User: The target is a DUF2218 domain-containing protein from an unclassified Acinetobacter; the sequence may be one domain of it.
Target sequence: MKTTTTIESSEALRIAKRLSNHWKHKFDVANTDDQYQIFMPKVTVELSIQPDQLHVSIVNKEEISLEELIRLENIVLDHINRMVQADYQVVWSRES
Starting antibody Fv, heavy then light chain, each numbered sequentially: VH: EVQLVESGGGLVQPGGSLRLSCAASGFTISDSPIHWVRQAPGKGLEWVAAISDDGEDTYYADSVKGRFTISADTSKNTAYLQMNSLRAEDTAVYYCSRDVLDFFEAVWGQGTLVTVSS VL: DIQMTQSPSSLSASVGDRVTITCRASQDGLGFAAWYQQKPGKAPKLLIYSYRTLQSGVPSRFSGSRSGTDFTLTISSLQPEDFATYYCQQSLYYPFTFGQGTKVEIK

Predicted structure:
Amino acid sequence: MKTTTTIESSEALRIAKRLSNHWKHKFDVANTDDQYQIFMPKVTVELSIQPDQLHVSIVNKEEISLEELIRLENIVLDHINRMVQADYQVVWSRES
Amino acid sequence: EVQLVESGGGLVQPGGSLRLSCAASGFTISDSPIHWVRQAPGKGLEWVAAISDDGEDTYYADSVKGRFTISADTSKNTAYLQMNSLRAEDTAVYYCSRDVLDFFEAVWGQGTLVTVSS
Amino acid sequence: DIQMTQSPSSLSASVGDRVTITCRASQDGLGFAAWYQQKPGKAPKLLIYSYRTLQSGVPSRFSGSRSGTDFTLTISSLQPEDFATYYCQQSLYYPFTFGQGTKVEIK
Repeated sequence: MKTTTTIESSEALRIAKRLSNHWKHKFDVANTDDQYQIFMPKVTVELSIQPDQLHVSIVNKEEISLEELIRLENIVLDHINRMVQADYQVVWSRES
Repeated sequence: EVQLVESGGGLVQPGGSLRLSCAASGFTISDSPIHWVRQAPGKGLEWVAAISDDGEDTYYADSVKGRFTISADTSKNTAYLQMNSLRAEDTAVYYCSRDVLDFFEAVWGQGTLVTVSS
Repeated sequence: DIQMTQSPSSLSASVGDRVTITCRASQDGLGFAAWYQQKPGKAPKLLIYSYRTLQSGVPSRFSGSRSGTDFTLTISSLQPEDFATYYCQQSLYYPFTFGQGTKVEIK
């Protein structure tokens, strides 16, 4: 199961680097030139970088409740906003 | 054990300067933003300054802009607050903190007292 | 700058009471607020970040919520150790700002 959103931003690389640096203290992280991954216990957060967009995926490793998934979506968005002091508003697309 | 330790406080005359240090142990200061927060005697908390994890961005409260400078030295695992043109209203206990965004353990120092008096 | 207007400035309550402290932001769209507890002579202690998430080791009687520009800290059943001053902090846009504080006194 996978939930995704796209953030229109020219700061996609800065967001991904800062977020990876923030979470590497607690989770394993990995990256290529254009993708960052944060390996959490129940999900992997994937950040794909384009010149004017940040594509964000939350990929489930195991079953989680909708309530728990919504909480994770909010946590990820809140942190993205904090990295660049923005107030992005997004709609998440959930695939079943 | 994760710690932040402030030092460099003391008595200084108006117009003087001090440099505060915030030494980190148990984590690397480039892991997260570092903040300075102050509290005047008998008063509330006031956010003073922040430096981004990569050191590229610095931010200041209006009350200290142009007088205070935050910096970090990753080789010494220490952040600094250079305070110039000090005023009586800068008298406070100064705390440094690693602000918690989600899963981090909150880390605050015990504070260092700065007294600005003739 | 975003101001955080905290109310009440003080309150008295009995052990077991439900206590609510409100912090109003001067600007819509804030996603981040933090709540701190401070006891006399001590450094502040983080209770809640991201307006709703308890810091590790904080008792479950503490909770946080948001409605529009209003952020709320609730203590569901006040305990004697909850005597303290509480501060909200806007923690999304620099410069960050604290509310004025709320002193909670036990009757």
Structures and binding effects here are all computed; none has been measured in a laboratory. The first step makes three mutations in the third heavy-chain loop (CDR-H3): leucine 101 to valine, aspartate 102 to asparagine and phenylalanine 104 to tyrosine. What happens?

Reply: The model can't place the starting loop reliably on the target, so the old contacts are unknown. The valine is a shorter greasy side chain, the asparagine gives up a negative charge, and the tyrosine adds a hydroxyl. Together they rank lower than the start, which remains the running best. The new side chains have no dependable placement either, so the reason stays open.

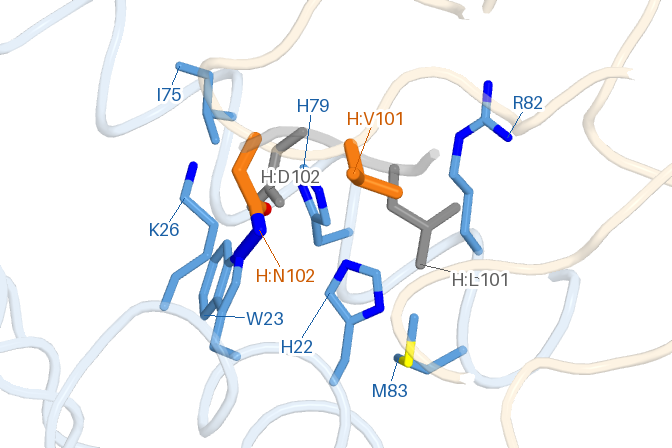
Heavy leucine 101 to valine and aspartate 102 to asparagine, with old side chains gray, new ones orange and the target's His22, Trp23, Lys26, Ile75, His79, Arg82 and Met83 blue. Each close-up shows one of several predicted models, with close polar atoms joined by dashes; the text follows the consensus of the predictions, so the two can differ.

User: The next step mutates heavy aspartate 102 to tyrosine, and in the third light-chain loop (CDR-L3) serine 91 to tryptophan and tyrosine 93 to threonine. How does that fare?

Reply: Again, no trustworthy contacts are known for the old residues. The trio is disfavored by the calculation, and the start is kept. Two positions gain large aromatic rings while one loses its ring, but with no reliable pose the loss can't be pinned on any of them.

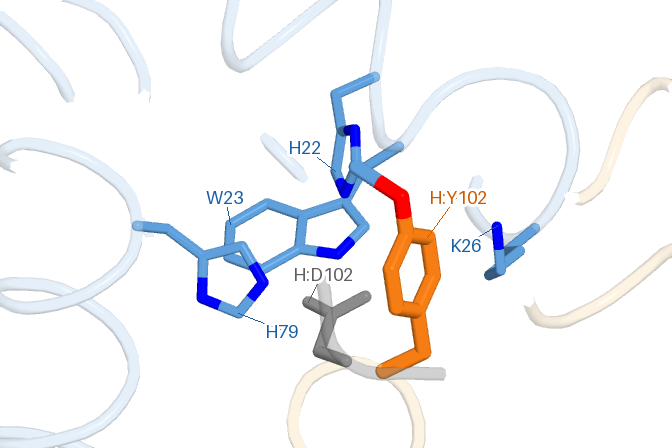
Heavy aspartate 102 to tyrosine, with the target's His22, Trp23, Lys26 and His79.

User: Now a single mutation: light phenylalanine 96 to tyrosine, also in CDR-L3. Does one added hydroxyl matter?

Reply: The old ring's surroundings are uncertain. The tyrosine comes out behind in the prediction, so phenylalanine stays. Because this mutation stands alone, the drop belongs to it, though no contact is resolved that would say why.

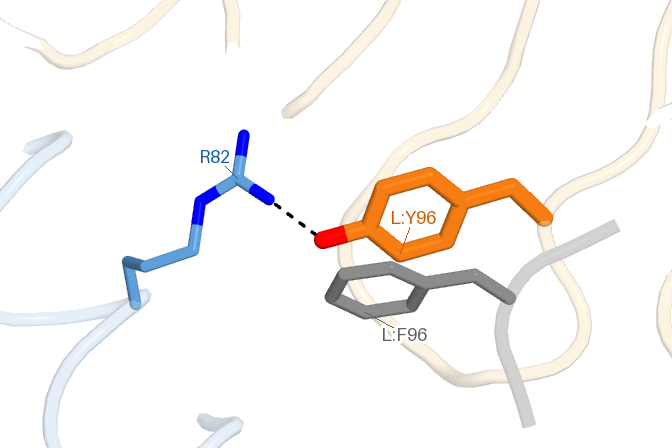
Light phenylalanine 96 to tyrosine, with the target's Arg82.

User: Three heavy-chain mutations come next: serine 32 to glycine in CDR-H1, serine 52 to alanine in CDR-H2 and arginine 98 to lysine in CDR-H3. What is the verdict?

Reply: None of the three old residues has a settled partner on the target. The set is predicted to diminish binding, and the running best is unchanged. Two small hydroxyls disappear and one positive side chain replaces another; which change costs most can't be told.

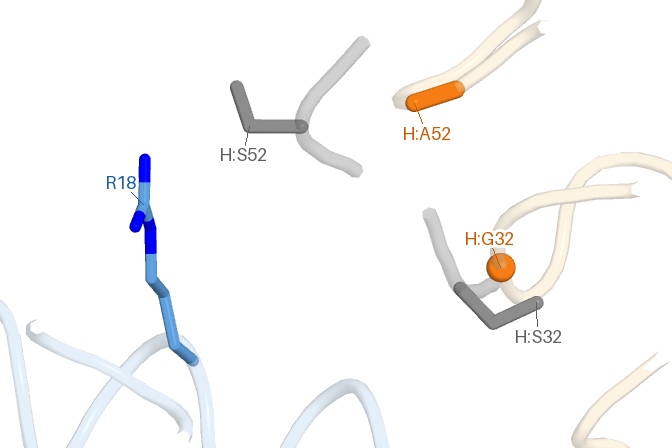
Heavy serine 32 to glycine and serine 52 to alanine, with the target's Arg18.

User: The following step is light leucine 92 to arginine, in CDR-L3. It swaps a greasy side chain for a long, charged one. Outcome?

Reply: The leucine has no reliably modelled contacts. The arginine ranks higher by a wide margin and becomes the running best. It now has a confident place: it lies against the target's Asn81 and Arg82, forms a salt bridge with Asp87 and hydrogen-bonds to the backbone of Ala86, while its own backbone hydrogen-bonds to Gln85. The likely gain is a positive charge meeting the target's negative Asp87, which leucine can't match.

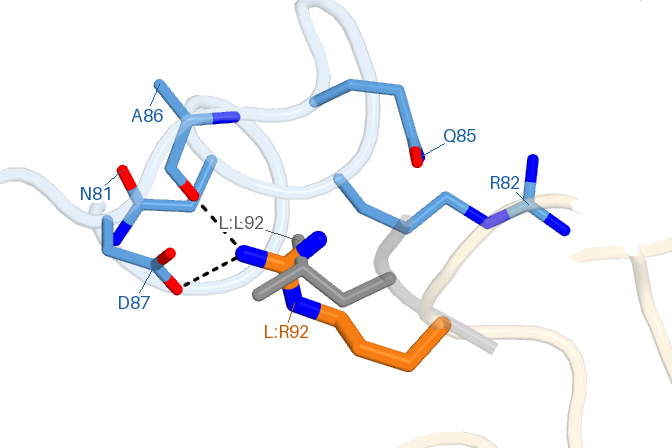
Light leucine 92 to arginine, with the target's Asn81, Arg82, Gln85, Ala86 and Asp87.

User: From that design, heavy serine 32 in CDR-H1 goes to tyrosine. Is there room for a big ring?

Reply: The serine holds no lasting contact with the target. Even so, the tyrosine is expected to hurt badly, and the serine is retained. The interface is no longer placed with confidence. Crowding by the larger side chain is a possible cause, but the contacts don't prove it.

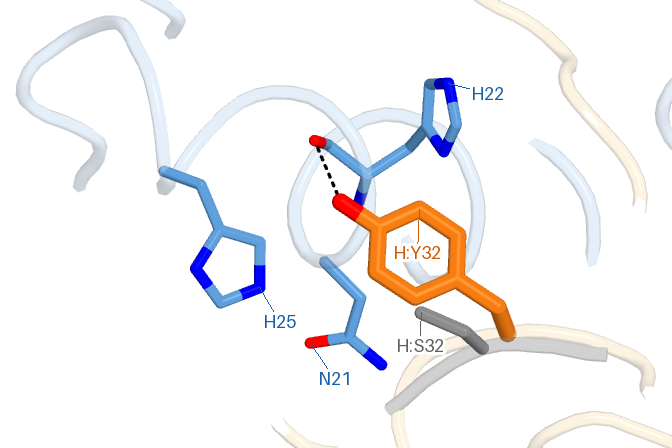
Heavy serine 32 to tyrosine, with the target's Asn21, His22 and His25.

User: Two mutations come together next: heavy leucine 101 to serine in CDR-H3, and light leucine 30 to aspartate in CDR-L1. What do they do?

Reply: Heavy Leu101 rests against the target's His22 and Arg82; light Leu30 has no steady contact. The pair is strongly favored by the calculation and becomes the running best. Heavy Ser101 makes a backbone hydrogen bond to His22. Light Asp30 sits against the target's Asp78, an awkward meeting of like charges. Elsewhere, the backbones of heavy Ser30 and Asp31 gain hydrogen bonds to Asn21 and His25, and Asp31 also touches Lys24, while heavy Asp54 and Asp57 lose salt bridges with Arg14. The gain may come from this rearrangement; neither mutation can be credited alone.

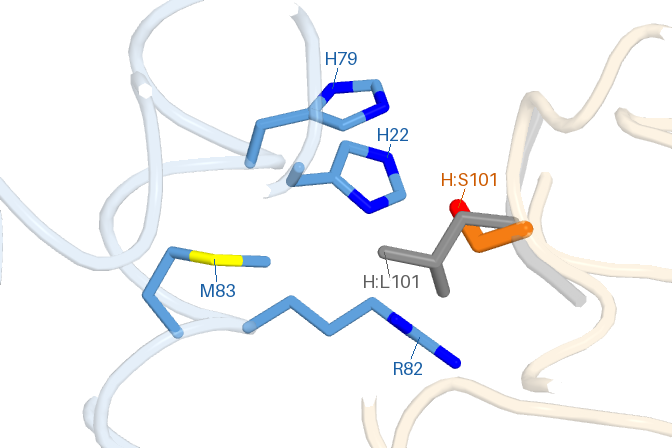
Heavy leucine 101 to serine, with the target's His22, His79, Arg82 and Met83.

User: What if heavy serine 101 goes back to leucine while light phenylalanine 96 becomes valine?

Reply: Ser101 offers its backbone hydrogen bond to His22, and light Phe96 only grazes Arg82. The combination is predicted to diminish binding greatly, so both old residues stay. Neither new side chain is placed reliably, and the step doesn't separate their effects.

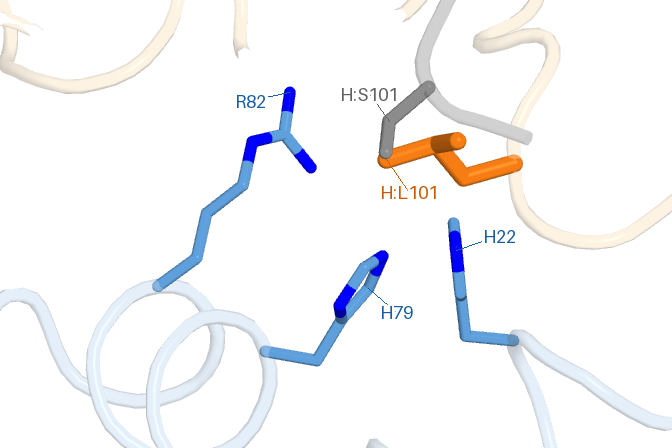
Heavy serine 101 to leucine, the variant laid onto the earlier design's pose, with the target's His22, His79 and Arg82.

User: Another three-part step: heavy serine 52 to threonine in CDR-H2, heavy phenylalanine 103 to leucine in CDR-H3, and light tyrosine 93 to arginine in CDR-L3. How does it rank?

Reply: Heavy Ser52 brushes the target's Arg18, heavy Phe103 lies on His25, and light Tyr93 hydrogen-bonds to Asp87 and rests on it. The trio comes out ahead in the prediction and is the new running best. Thr52 makes fuller contact with Arg18, Leu103 shifts to His22 and Trp23, and light Arg93 forms a salt bridge with Asp87. That extra opposite-charge pair probably helps, but the three shares can't be separated.

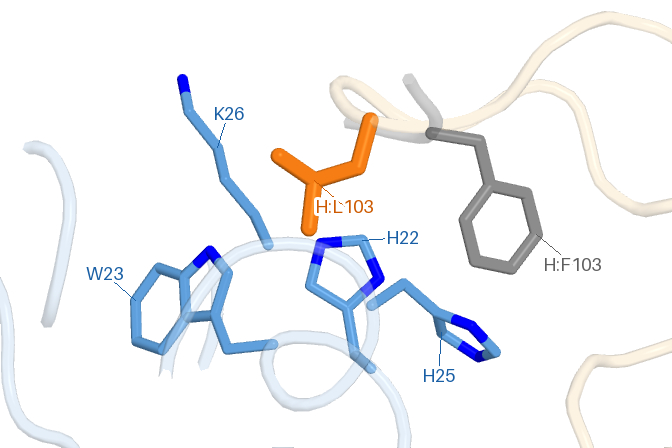
Heavy phenylalanine 103 to leucine, with the target's His22, Trp23, His25 and Lys26.

User: Next is a lone mutation in CDR-L1: light phenylalanine 32 to asparagine. Does a polar side chain work there?

Reply: Phe32 lies across the target's Asp78, His79 and Arg82. Asparagine ranks far lower, and the phenylalanine is kept. The new side chain only skims His79 and Arg82. Nearby contacts reshuffle too: light Arg92 turns to Asp78 and leaves Asn81, and heavy Asp102 replaces heavy Asp99 as the salt-bridge partner of Arg82. The likely reason is the loss of a broad aromatic surface.

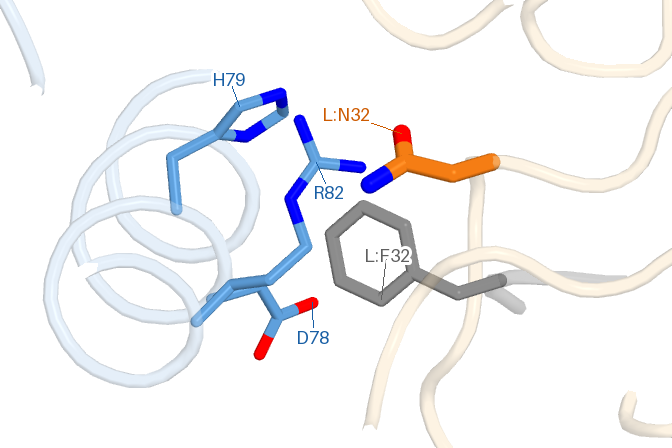
Light phenylalanine 32 to asparagine, with the target's Asp78, His79 and Arg82.

User: Then try light phenylalanine 32 to isoleucine, along with heavy aspartate 57 to glycine and heavy tyrosine 59 to lysine, both in CDR-H2.

Reply: Heavy Asp57 pairs with Arg18, heavy Tyr59 rests on Gln85, and light Phe32 covers Asp78, His79 and Arg82. This set is heavily disfavored by the calculation, leaving the running best in place. The pose becomes unreliable. Losing the negative charge opposite Arg18 plausibly contributes, but the individual costs are unknown.

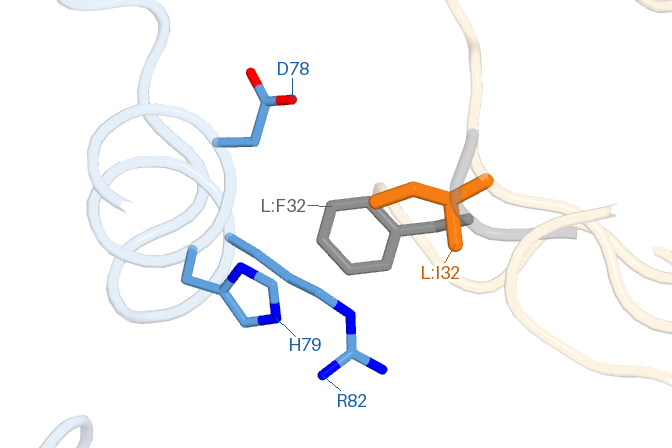
Light phenylalanine 32 to isoleucine, the variant laid onto the earlier design's pose, with the target's Asp78, His79 and Arg82.

User: What about heavy aspartate 99 to lysine in CDR-H3, with light arginine 93 to threonine and phenylalanine 96 to methionine in CDR-L3?

Reply: Heavy Asp99 forms a salt bridge with Arg82, light Arg93 forms one with Asp87, and light Phe96 just reaches Arg82. The change is expected to hurt severely, and none of it is carried forward. No new contact is dependable. Lysine would set positive against positive near Arg82, and threonine can't pair with Asp87, so lost charge matching is a fair inference for the group.

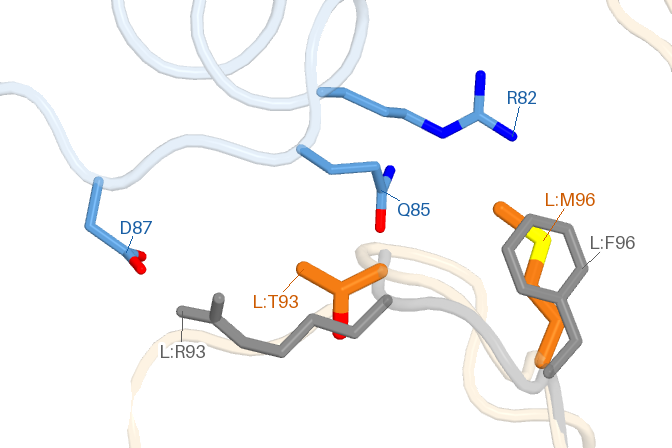
Light arginine 93 to threonine and phenylalanine 96 to methionine, the variant laid onto the earlier design's pose, with the target's Arg82, Gln85 and Asp87.

User: Now two heavy-chain acids become threonine: aspartate 31 in CDR-H1 and aspartate 54 in CDR-H2. What follows?

Reply: Asp31 forms a salt bridge with Lys24, touches His25 and hydrogen-bonds to it through its backbone; Asp54 forms a salt bridge with Arg18. The double mutant falls far behind in the prediction, so both acids remain. The interface loses its confident placement. Neutral threonine can't replace a negative charge facing a basic target residue, which probably explains much of the drop.

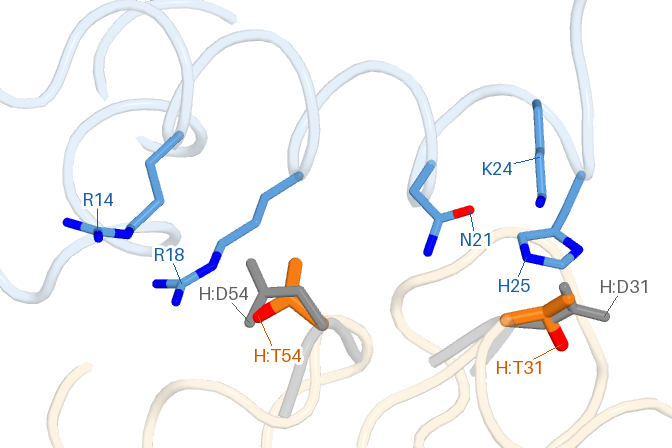
Heavy aspartates 31 and 54 to threonine, the variant laid onto the earlier design's pose, with the target's Arg14, Arg18, Asn21, Lys24 and His25.

User: Light phenylalanine 32 to asparagine returns, this time with heavy tyrosine 59 to glutamine. Does the partner change anything?

Reply: Phe32 still covers Asp78, His79 and Arg82, and Tyr59 rests on Gln85. The pair ranks much lower, and the running best holds. Asparagine 32 is already costly alone, so it likely accounts for a good part of this; what glutamine 59 adds is unclear, since neither residue is placed reliably.

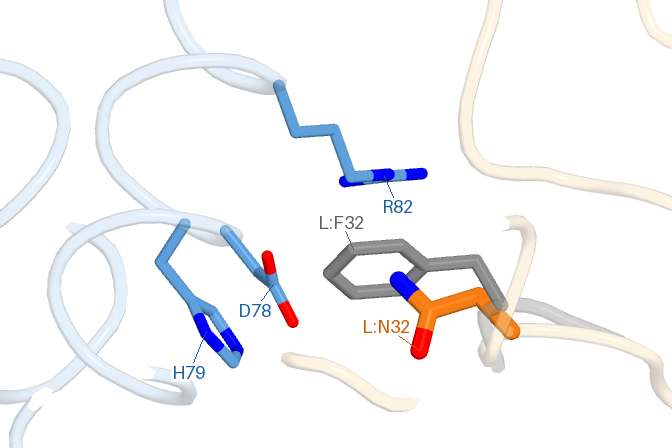
Light phenylalanine 32 to asparagine, the variant laid onto the earlier design's pose, with the target's Asp78, His79 and Arg82.

User: The next step changes heavy serine 30 to leucine, heavy aspartate 31 to tyrosine and light arginine 92 to tyrosine.

Reply: Ser30 hydrogen-bonds to Asn21 through its backbone, Asp31 holds Lys24 and His25, and light Arg92 reaches Asn81, Gln85, Ala86 and Asp87. Replacing all three is predicted to weaken binding dramatically; the old residues stay. No firm contacts replace them. Two charged side chains with opposite partners on the target are gone, a likely but shared cause.

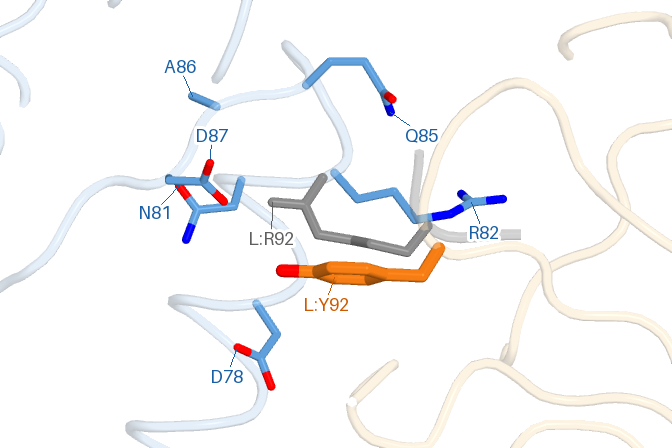
Light arginine 92 to tyrosine, with the target's Asp78, Asn81, Arg82, Gln85, Ala86 and Asp87.

User: And heavy leucine 103 back to phenylalanine, with light arginine 93 to phenylalanine and light phenylalanine 96 to valine?

Reply: Leu103 sits on His22 and Trp23, light Arg93 pairs with Asp87, and light Phe96 has only a glancing contact with Arg82. The trio is disfavored, though less severely than the previous one, and isn't adopted. Heavy Phe103 moves to Lys26, light Phe93 merely skirts Gln85, and Val96 finds nothing steady. Light Arg92 also loses its salt bridge with Asp87, so weaker charge pairing there is the plausible cause.

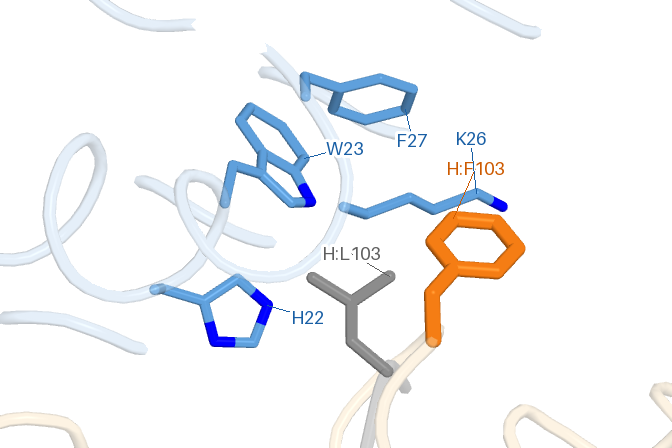
Heavy leucine 103 to phenylalanine, with the target's His22, Trp23, Lys26 and Phe27.

User: One more: light phenylalanine 32 to threonine and light tyrosine 94 to phenylalanine.

Reply: Phe32 covers Asp78, His79 and Arg82; Tyr94 rests on Gln85 and hydrogen-bonds to it through its backbone. The double mutant comes out far behind, and the running best stands. Phe94 keeps both contacts, but Thr32 touches nothing steadily, and the salt bridges from heavy Asp31 to Lys24 and heavy Asp99 to Arg82 vanish. Loss of the ring at 32 is the likelier cause, though not isolated here.

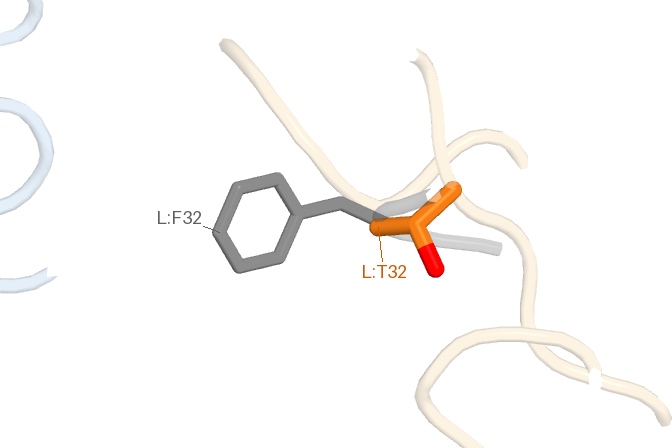
Light phenylalanine 32 to threonine, the old binder laid onto the new pose, with no target residue close enough to be drawn.

User: Which design is the overall best, and what does this target want from a binder?

Reply: The best is the design with heavy Thr52, Ser101 and Leu103 and light Asp30, Arg92 and Arg93. It ranks far above the start, with a confident predicted interface.
Final design: VH: EVQLVESGGGLVQPGGSLRLSCAASGFTISDSPIHWVRQAPGKGLEWVAAITDDGEDTYYADSVKGRFTISADTSKNTAYLQMNSLRAEDTAVYYCSRDVSDLFEAVWGQGTLVTVSS VL: DIQMTQSPSSLSASVGDRVTITCRASQDGDGFAAWYQQKPGKAPKLLIYSYRTLQSGVPSRFSGSRSGTDFTLTISSLQPEDFATYYCQQSRRYPFTFGQGTKVEIK

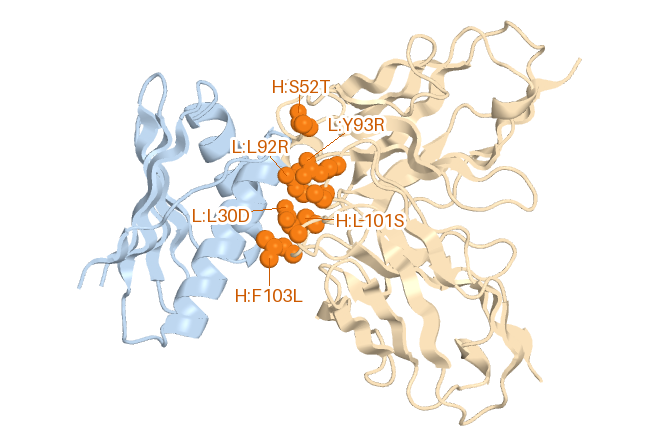
The whole final complex, target pale blue and binder pale orange, with side chains that differ from the start as orange spheres.

User: Which positions carry that interface, and what should a designer avoid?

Reply: The predictions favor matching charge on two sides. The target's Arg14, Arg18, Lys24 and Arg82 face heavy-chain acids: Glu56 meets Arg14, Asp54 and Asp57 meet Arg18, Asp31 meets Lys24, and Asp99 meets Arg82. Keep these negative; neutral or positive replacements at 31, 54, 57 and 99 all lose, though always in company. Heavy Asp102, which hydrogen-bonds to His22 and His79, also looks worth keeping.

On the light chain, the target's Asp87 wants positive side chains. Arginine at 92 has the clearest support, since it wins alone; arginine at 93 is favored within a group.

Light position 32 wants phenylalanine. Asparagine fails there alone, and isoleucine and threonine fail in combinations. Keep phenylalanine at light 96 too, where even tyrosine alone ranks lower. Heavy 32 should stay small: tyrosine alone is very costly, though glycine also sits in a losing set. Heavy Tyr59, resting on Gln85, is best left alone.

Serine at heavy 101 and leucine at heavy 103 are favored, but only in mixed steps. Light Asp30 belongs to a winning pair despite lying near the target's Asp78, so it is a tolerated oddity rather than a rule to copy.